# Mutating a nanobody against a bacterial anti-sigma factor antagonist

The target is a bacterial anti-sigma factor antagonist: MEFTDRTEQGVTVVLAKGQRLDAAAAPRLKAHMVDLIQAGGQRFVLNLEQVDFMDSSGLASLMSSMKTLGGRGEMAVCCLGEKVRKLFAITRLDRGVFRIFETEAEAVSTLAAGPRTG

The starting nanobody, numbered sequentially rather than by an antibody scheme: EVQLVESGGGLVQPGGSLTLSCAASGFISEDNIMAWYRQAPGKKRELVAGILGDIPIRYMDSVKGRFTISRDNAKNSVYLQMNSLRAEDTAVYYCATLKNVYYLDTGDGVALWGQGTLVTVSS

Backbone model:
């Protein structure tokens, strides 16, 4: 699985290119996010439209990336398929832990307008 | 091979407290979910609480505010603090680890189970 990024309206959009966010992919996501955070990124949208499987390693990489960002910014996810959405519901991470958007455009416009949170 | 060993069960009166401990005999990745399940006689096994890394990710509704799951990765241990115990909490409590989140509620994808520890809440 590869990760690409671009900046849109001051928001860094990270695209997960591949179907499985598992133990093989999770360290690569974390490394990519750490590099972007260290380069000064503060507002992130993770687009998961291509992802149709995630295990606890994949989920842990998302949580770890959010903890690394901390009070320096915000991280949201978008474009969840049915299986991944169910995973967030099962773990209750869709209840105030992650902001989740149906579309990338909605996520970007929301984070671009919102204040930084601590 | 890695084994999970529960301890801390026993007989307690309603309103009482117990701390359950689960020690792993070897390394378990922080990326694994650790969870407590329970099974009362004649009932289905049910999820009590789950934790990923050091962050609680789930409590069953009937135990929220009474039970607290925690994890000490340096000691390869998971704990369940049980307060305000009720008769309906009487069960064998099992420690488990899993990677497949979709099976969290049922435990069908559990990689390792402990032997269980009995908690009896009785007047």
């Amino acid at each position: 699985m590869e990760f690409t990024d671009r900046t849109e309206q001051g928001v860094t959009v990270v695209l997960a290119k591949g179907q499985r966010l598992d133990a093989a992919a999770a360290p690569r996501l974390k490394a990519h996010m750490v590099d972007l955070i260290q380069a000064g990124g503060q507002r992130f949208v993770l687009n998961l439209e291509q992802v149709d499987f995630m295990d606890s390693s994949g989920l842990a990489s998302l949580m770890s990336s959010m903890k690394t960002l901390g009070g320096r910014g915000e991280m949201a996810v978008c474009c969840l398929g049915e299986k991944v959405r169910k995973l967030f519901a099962i773990t209750r991470l869709d209840r105030g832990v992650f902001r989740i958007f149906e579309t990338e455009a909605e996520a970007v416009s929301t984070l671009a307008a919102g204040p930084r949170t601590g | 091979e890695v084994q999970l060993v529960e301890s801390g069960g026993g007989l307690v009166q309603p309103g009482g407290s117990l701390t359950l401990s689960c020690a792993a005999s070897g390394f378990i990745s922080e990326d694994n979910i650790m969870a407590w399940y329970r099974q009362a006689p004649g009932k289905k096994r049910e999820l009590v609480a789950g934790i990923l890394g050091d962050i609680p990710i789930r409590y069953m509704d009937s135990v929220k505010g009474r039970f607290t799951i925690s994890r000490d990765n340096a000691k390869n241990s998971v704990y369940l603090q049980m307060n305000s115990l009720r008769a309906e909490d009487t069960a064998v409590y099992y420690c488990a680890t899993l990677k497949n989140v979709y099976y969290l509620d049922t435990g069908d994808g559990v990689a390792l189970w402990g032997q269980g520890t009995l908690v009896t809440v009785s007047s």

All structures and effects come from predicting and comparing complexes by computer, not from measurement.

## D31→N + I55→R + G109→D

The first design combines D31→N + I55→R + G109→D and ranks far higher than the starting nanobody. In CDR1, N31 does what the aspartate did, making a backbone hydrogen bond to target S56 and resting against S57 and A60. In CDR2, R55 keeps the contact with target M63, and its longer side chain also reaches V97. Position 109 in CDR3 has no lasting contact before or after, and binder K99 loses a hydrogen bond to target S56, although their backbones stay paired.

The added reach of R55 may help, but no mutation can be credited individually. All three are carried forward into the reference, the best design so far, on which each new design is built and against which it is judged.

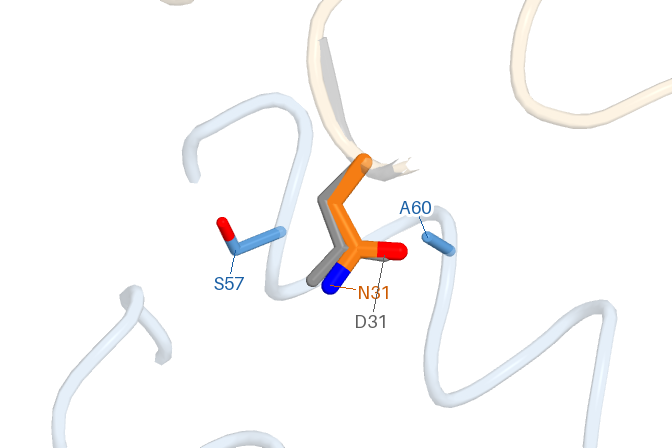
D31→N beside target S57 and A60, with the old side chain in gray, the new one in orange and target residues in blue. Throughout, dashed lines are the polar contacts of just the one model drawn; only those that persist from model to model count as bonds in the text.

## I57→Q + K99→H + D105→W

With I57→Q + K99→H + D105→W, predicted binding is much weaker. In the reference, binder I57 lies against target T91, K99 pairs its backbone with that of target S56, and D105 only grazes target I90. The variant cannot be placed reliably on the target, so its contacts are unknown. Polar glutamine may be a poor substitute for isoleucine, but either of the other mutations could be responsible.

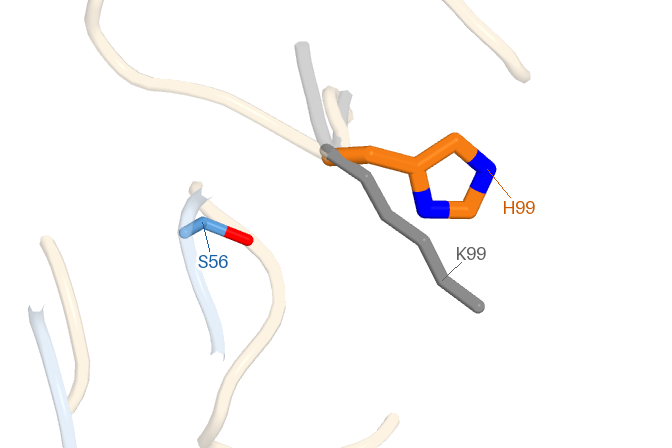
K99→H near target S56, with the variant laid onto the reference pose.

## R58→W + Y102→W + D105→V

The combination R58→W + Y102→W + D105→V is predicted to be very harmful, and it yields no dependable binding geometry. Beforehand, binder R58 donates a hydrogen bond to the backbone of target I90 and lies along R92, while Y102 touches target L87 and D105 is peripheral. Two bulky tryptophans may be hard to fit at established contacts, though this design cannot apportion the blame.

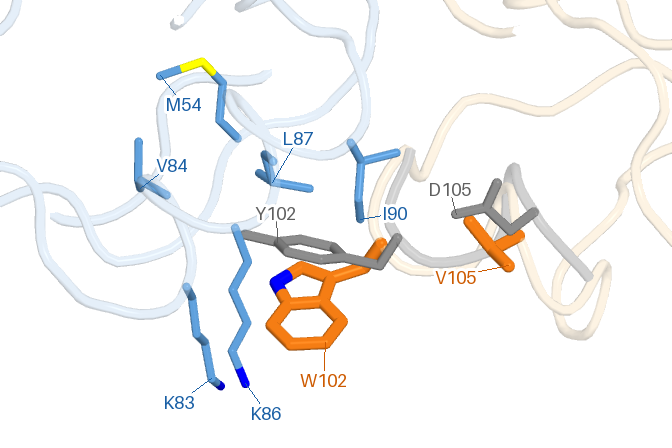
Y102→W and D105→V, with target residues including K83, K86, L87 and I90.

## D54→Y

On its own, D54→Y sends the design far down the ranking. Binder D54 forms a salt bridge with target K67, whereas the tyrosine variant has no trustworthy placement. Here the loss belongs to one mutation, but that mutation both removes a negative charge near a lysine and introduces a large ring. Either change could matter.

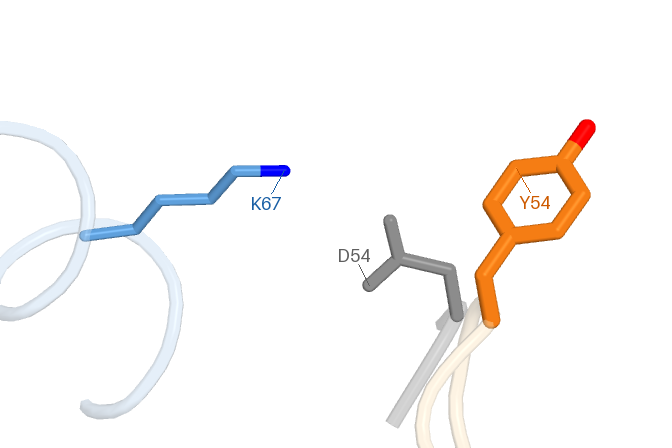
D54→Y next to target K67.

## G53→L

G53→L is predicted to be helpful. Glycine has no side chain and makes no lasting contact here, but leucine settles against A60 and M63 on a target helix. Binder R58 also gains packing against target I90.

The neighboring binder residue L52 already touches target A60 and M63, so the new leucine probably helps by covering more of the same nonpolar patch. This design becomes the reference.

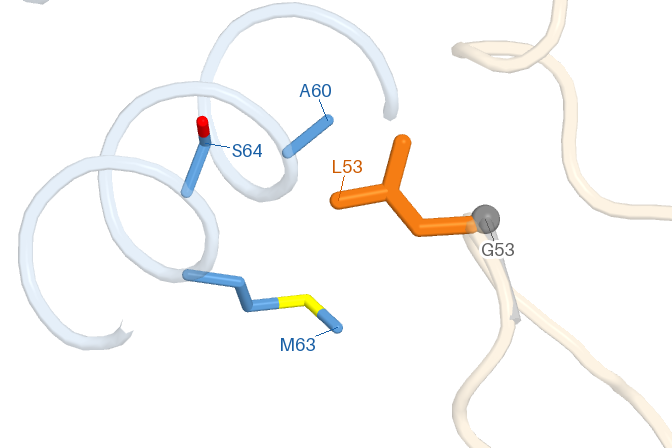
G53→L beside target A60, M63 and S64.

## L52→F + L53→M + Y102→W

A design carrying L52→F + L53→M + Y102→W ranks far lower. In the reference, the two leucines together cover target L59, A60 and M63, and Y102 lies against target K83, K86 and L87. The new complex is too uncertain to read. All three replacements are largely hydrophobic, which suggests that size and shape matter at one or more of these positions.

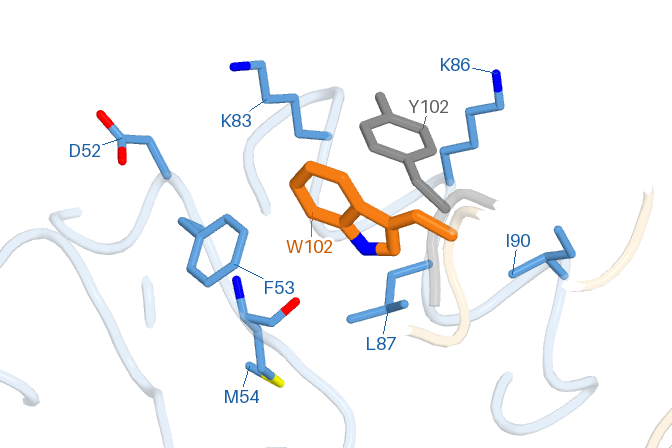
Y102→W among target residues including M54, K83, K86, L87 and I90.

## Y102→E

Y102→E leaves predicted binding about the same. The tyrosine's packing against target K83, K86 and L87 gives way to a glutamate that only brushes L87 and I90, so the ring appears dispensable. A negative charge near two target lysines might offset the lost packing, although no salt bridge is seen. The reference keeps its tyrosine.

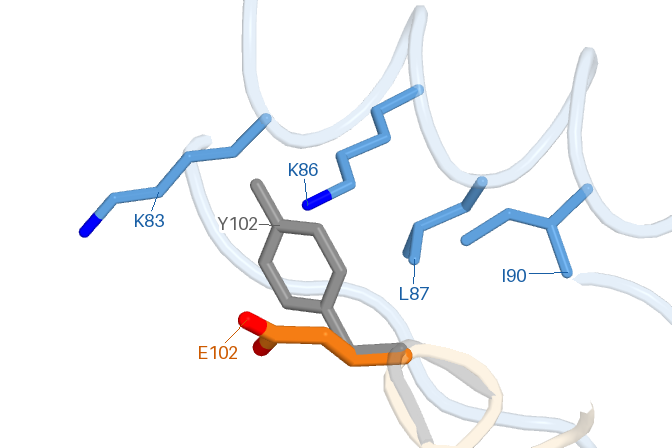
Y102→E with target K83, K86, L87 and I90.

## Y102→F

Removing the hydroxyl group with Y102→F is predicted to be harmless, but it brings no gain and is not adopted. Of the tyrosine's partners on the target, phenylalanine keeps K86 and loses K83 and L87. Again, the exact contacts of this position seem to count for little.

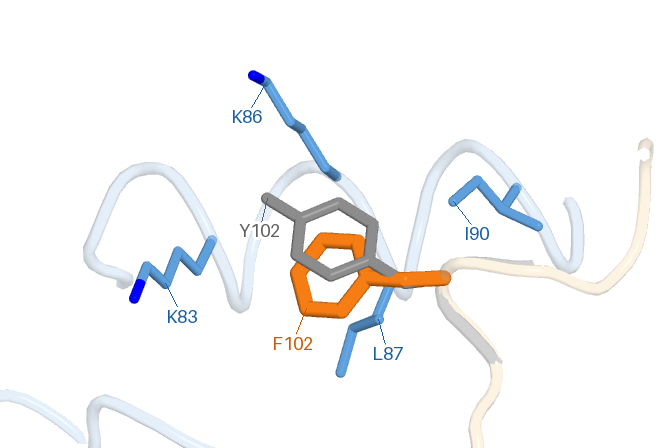
Y102→F with target K83, K86, L87 and I90.

## R58→Y

Predicted binding is weaker with R58→Y. Tyrosine still lies against target R92 and avoids putting two positive charges together, but it loses both the hydrogen bond to the backbone of target I90 and the packing on that residue. Other contacts also disappear: binder L53 with target M63, R55 with target V97, and V101 with target I90. Arginine's interactions appear to be worth more than any relief from charge repulsion.

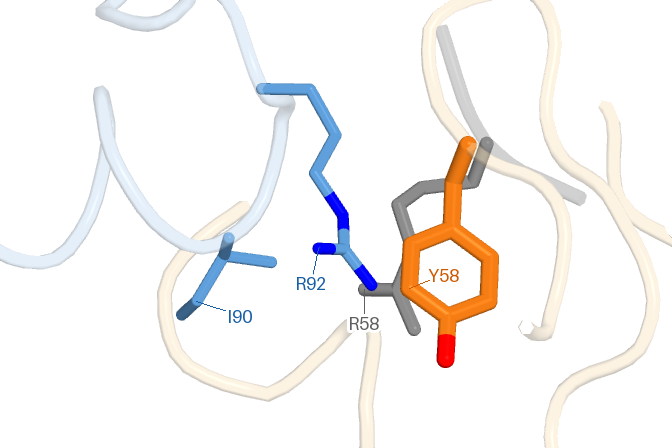
R58→Y beside target I90 and R92.

## L98→A

Shortening a CDR3 side chain with L98→A is predicted to be harmful. Leucine and alanine both make only glancing contact with target S56, so direct contacts do not explain the result. Elsewhere, binder R58 loses its packing on target I90, and V101 its contact with target D55. L98 may support the shape of the binding loops from within the nanobody.

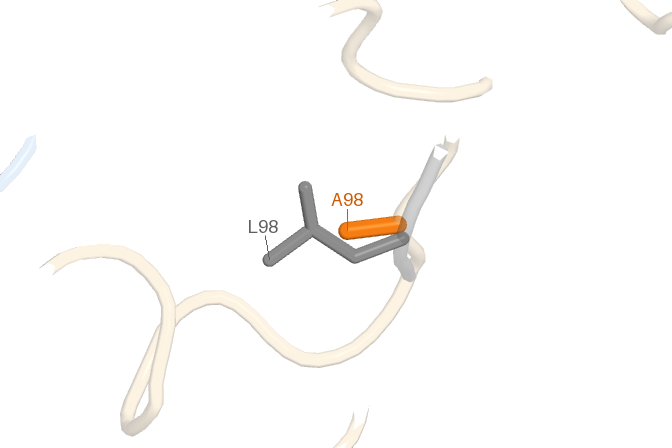
L98→A, with no target residue close enough to be drawn.

## L53→V

The L53→V design ranks lower than the reference. Valine still touches target A60 but no longer meets M63. Binder R55 also loses target V97, and V101 loses target D55. Valine is a carbon shorter than leucine and probably cannot span the patch.

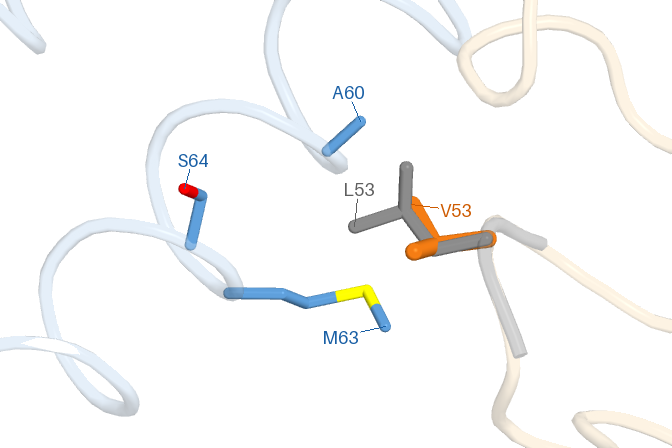
L53→V beside target A60, M63 and S64.

## L52→H + D54→K + Y102→F

Together, L52→H + D54→K + Y102→F make predicted binding far weaker, leaving no reliable complex to inspect. Because Y102→F is tolerated alone, suspicion falls on the CDR2 pair. Histidine brings polarity to a position facing target L59, A60 and M63, and lysine puts a positive charge where aspartate paired with target K67. Their effects cannot be separated.

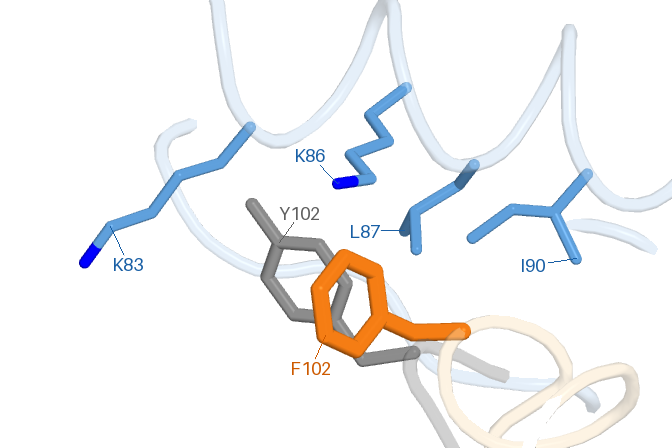
Y102→F near target K83, K86, L87 and I90, with the variant laid onto the reference pose.

## D54→Y + I57→L + V101→Q

D54→Y + I57→L + V101→Q ranks far lower, and its position on the target is uncertain. D54→Y is very damaging alone and could account for this, so little is learned about the other two. In the reference, I57 touches target T91, and V101 nestles among target D55, S56, L59, L87 and I90. That partly hydrophobic site may suit glutamine poorly.

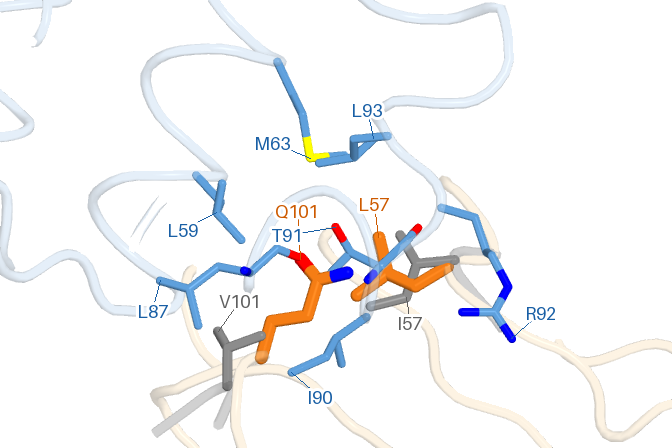
V101→Q and I57→L laid onto the reference pose, with target residues including L59, L87, I90 and T91.

## R55→Y + D109→G + V110→Y

The set R55→Y + D109→G + V110→Y is predicted to be harmful. Y55 keeps target M63 but loses V97, and binder R58 no longer packs against target I90. Positions 109 and 110 have no persistent contact in either design. The result fits a useful role for arginine's reach, although indirect effects of the two CDR3 mutations remain possible.

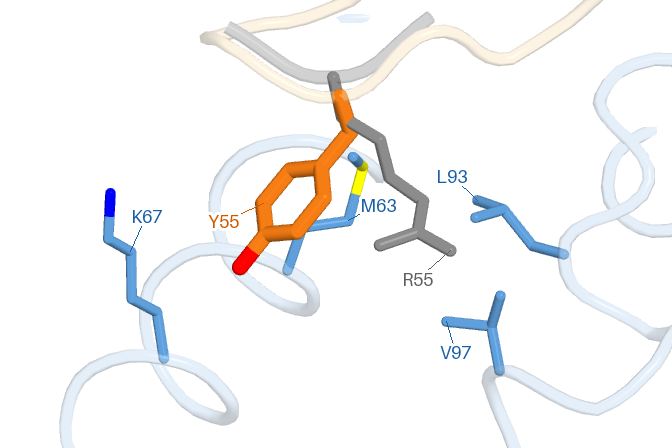
R55→Y with target M63, K67, L93 and V97.

## L53→I

Exchanging leucine for its isomer, L53→I, weakens predicted binding. Like valine, isoleucine keeps target A60 and loses M63. Both branch at the β-carbon, next to the backbone, while leucine branches one carbon farther out. The position of the branch therefore seems to matter even when size is unchanged.

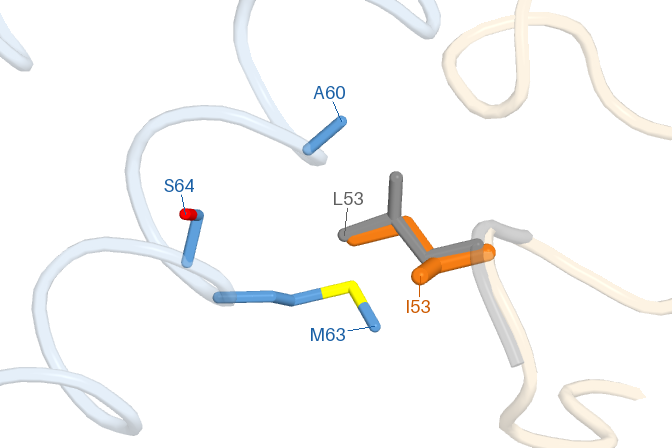
L53→I beside target A60, M63 and S64.

## N31→T + L52→W + Y102→F

With N31→T + L52→W + Y102→F, the design falls far below the reference, and no credible binding arrangement emerges. Y102→F is again an unlikely sole cause. Tryptophan may be too large for the place of L52 against target L59, A60 and M63, but threonine could also disturb the contacts of N31 with target S56, S57 and A60.

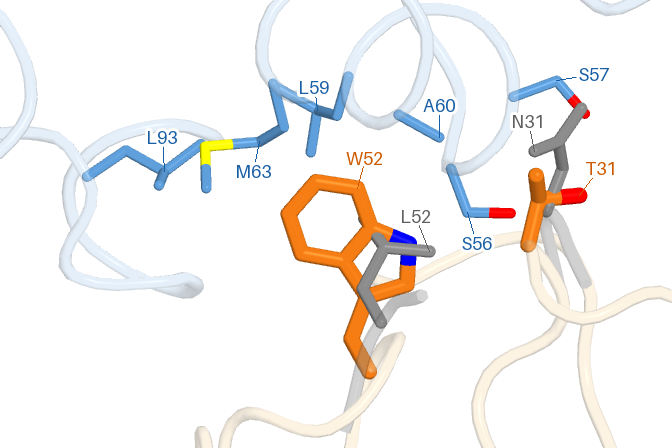
L52→W and N31→T, with target residues including S56, S57, L59, A60 and M63.

## D54→E

Lengthening the acidic side chain with D54→E is predicted to be harmless, ranking about level with the reference. Yet glutamate holds no stable contact with the target, so the salt bridge to K67 is gone, and binder Y102 also loses target K86. The bridge itself thus appears dispensable. The large penalty for tyrosine here more plausibly reflects its bulk or the missing negative charge. The reference keeps D54.

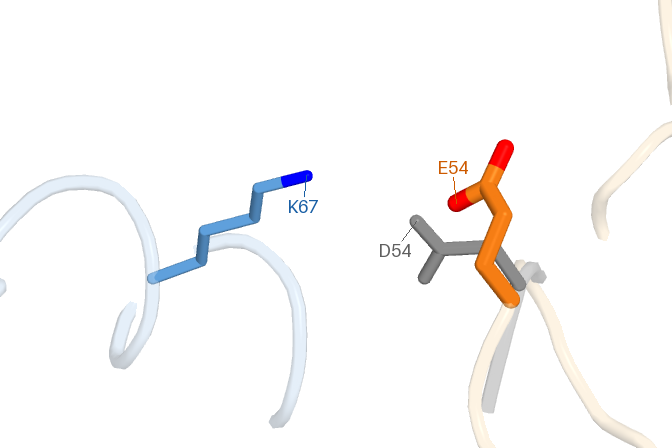
D54→E next to target K67.

## D31→N + G53→L + I55→R + G109→D

The best design overall carries these four mutations, ranks far higher than the start and has a confidently predicted interface.

Its sequence is: EVQLVESGGGLVQPGGSLTLSCAASGFISENNIMAWYRQAPGKKRELVAGILLDRPIRYMDSVKGRFTISRDNAKNSVYLQMNSLRAEDTAVYYCATLKNVYYLDTGDDVALWGQGTLVTVSS

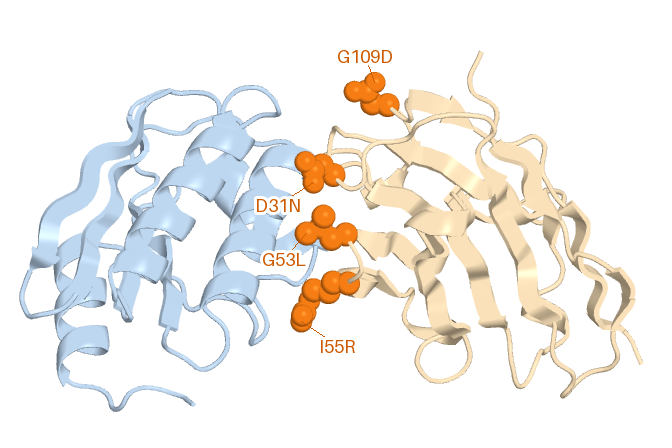
The whole final complex, with the target in pale blue, the binder in pale orange and side chains that differ from the start as orange spheres.

The predictions favor a binder whose CDR2 covers the nonpolar helical patch at target L59, A60 and M63. The clearest evidence is at binder position 53, where leucine outranks glycine, valine and isoleucine. L52 shares that patch, R55 extends to target V97 and I57 meets target T91, although these three are tested only in combinations. Arginine is preferred to tyrosine at 58, where it hydrogen-bonds to the backbone of target I90, and position 54 accepts either acidic residue.

Outside CDR2, binder N31 and K99 hold target S56 through backbone hydrogen bonds, while the aliphatic V101 and L104 cover the area around target I90. Leucine is favored over alanine at 98 despite scant contact, whereas position 102 accepts tyrosine, phenylalanine or glutamate. The predictions argue against β-branched residues at 53 and tyrosine at 54 or 58. With less certainty, since the evidence comes from combined mutations, they also disfavor rings at 52, lysine at 54 and tryptophan at 102.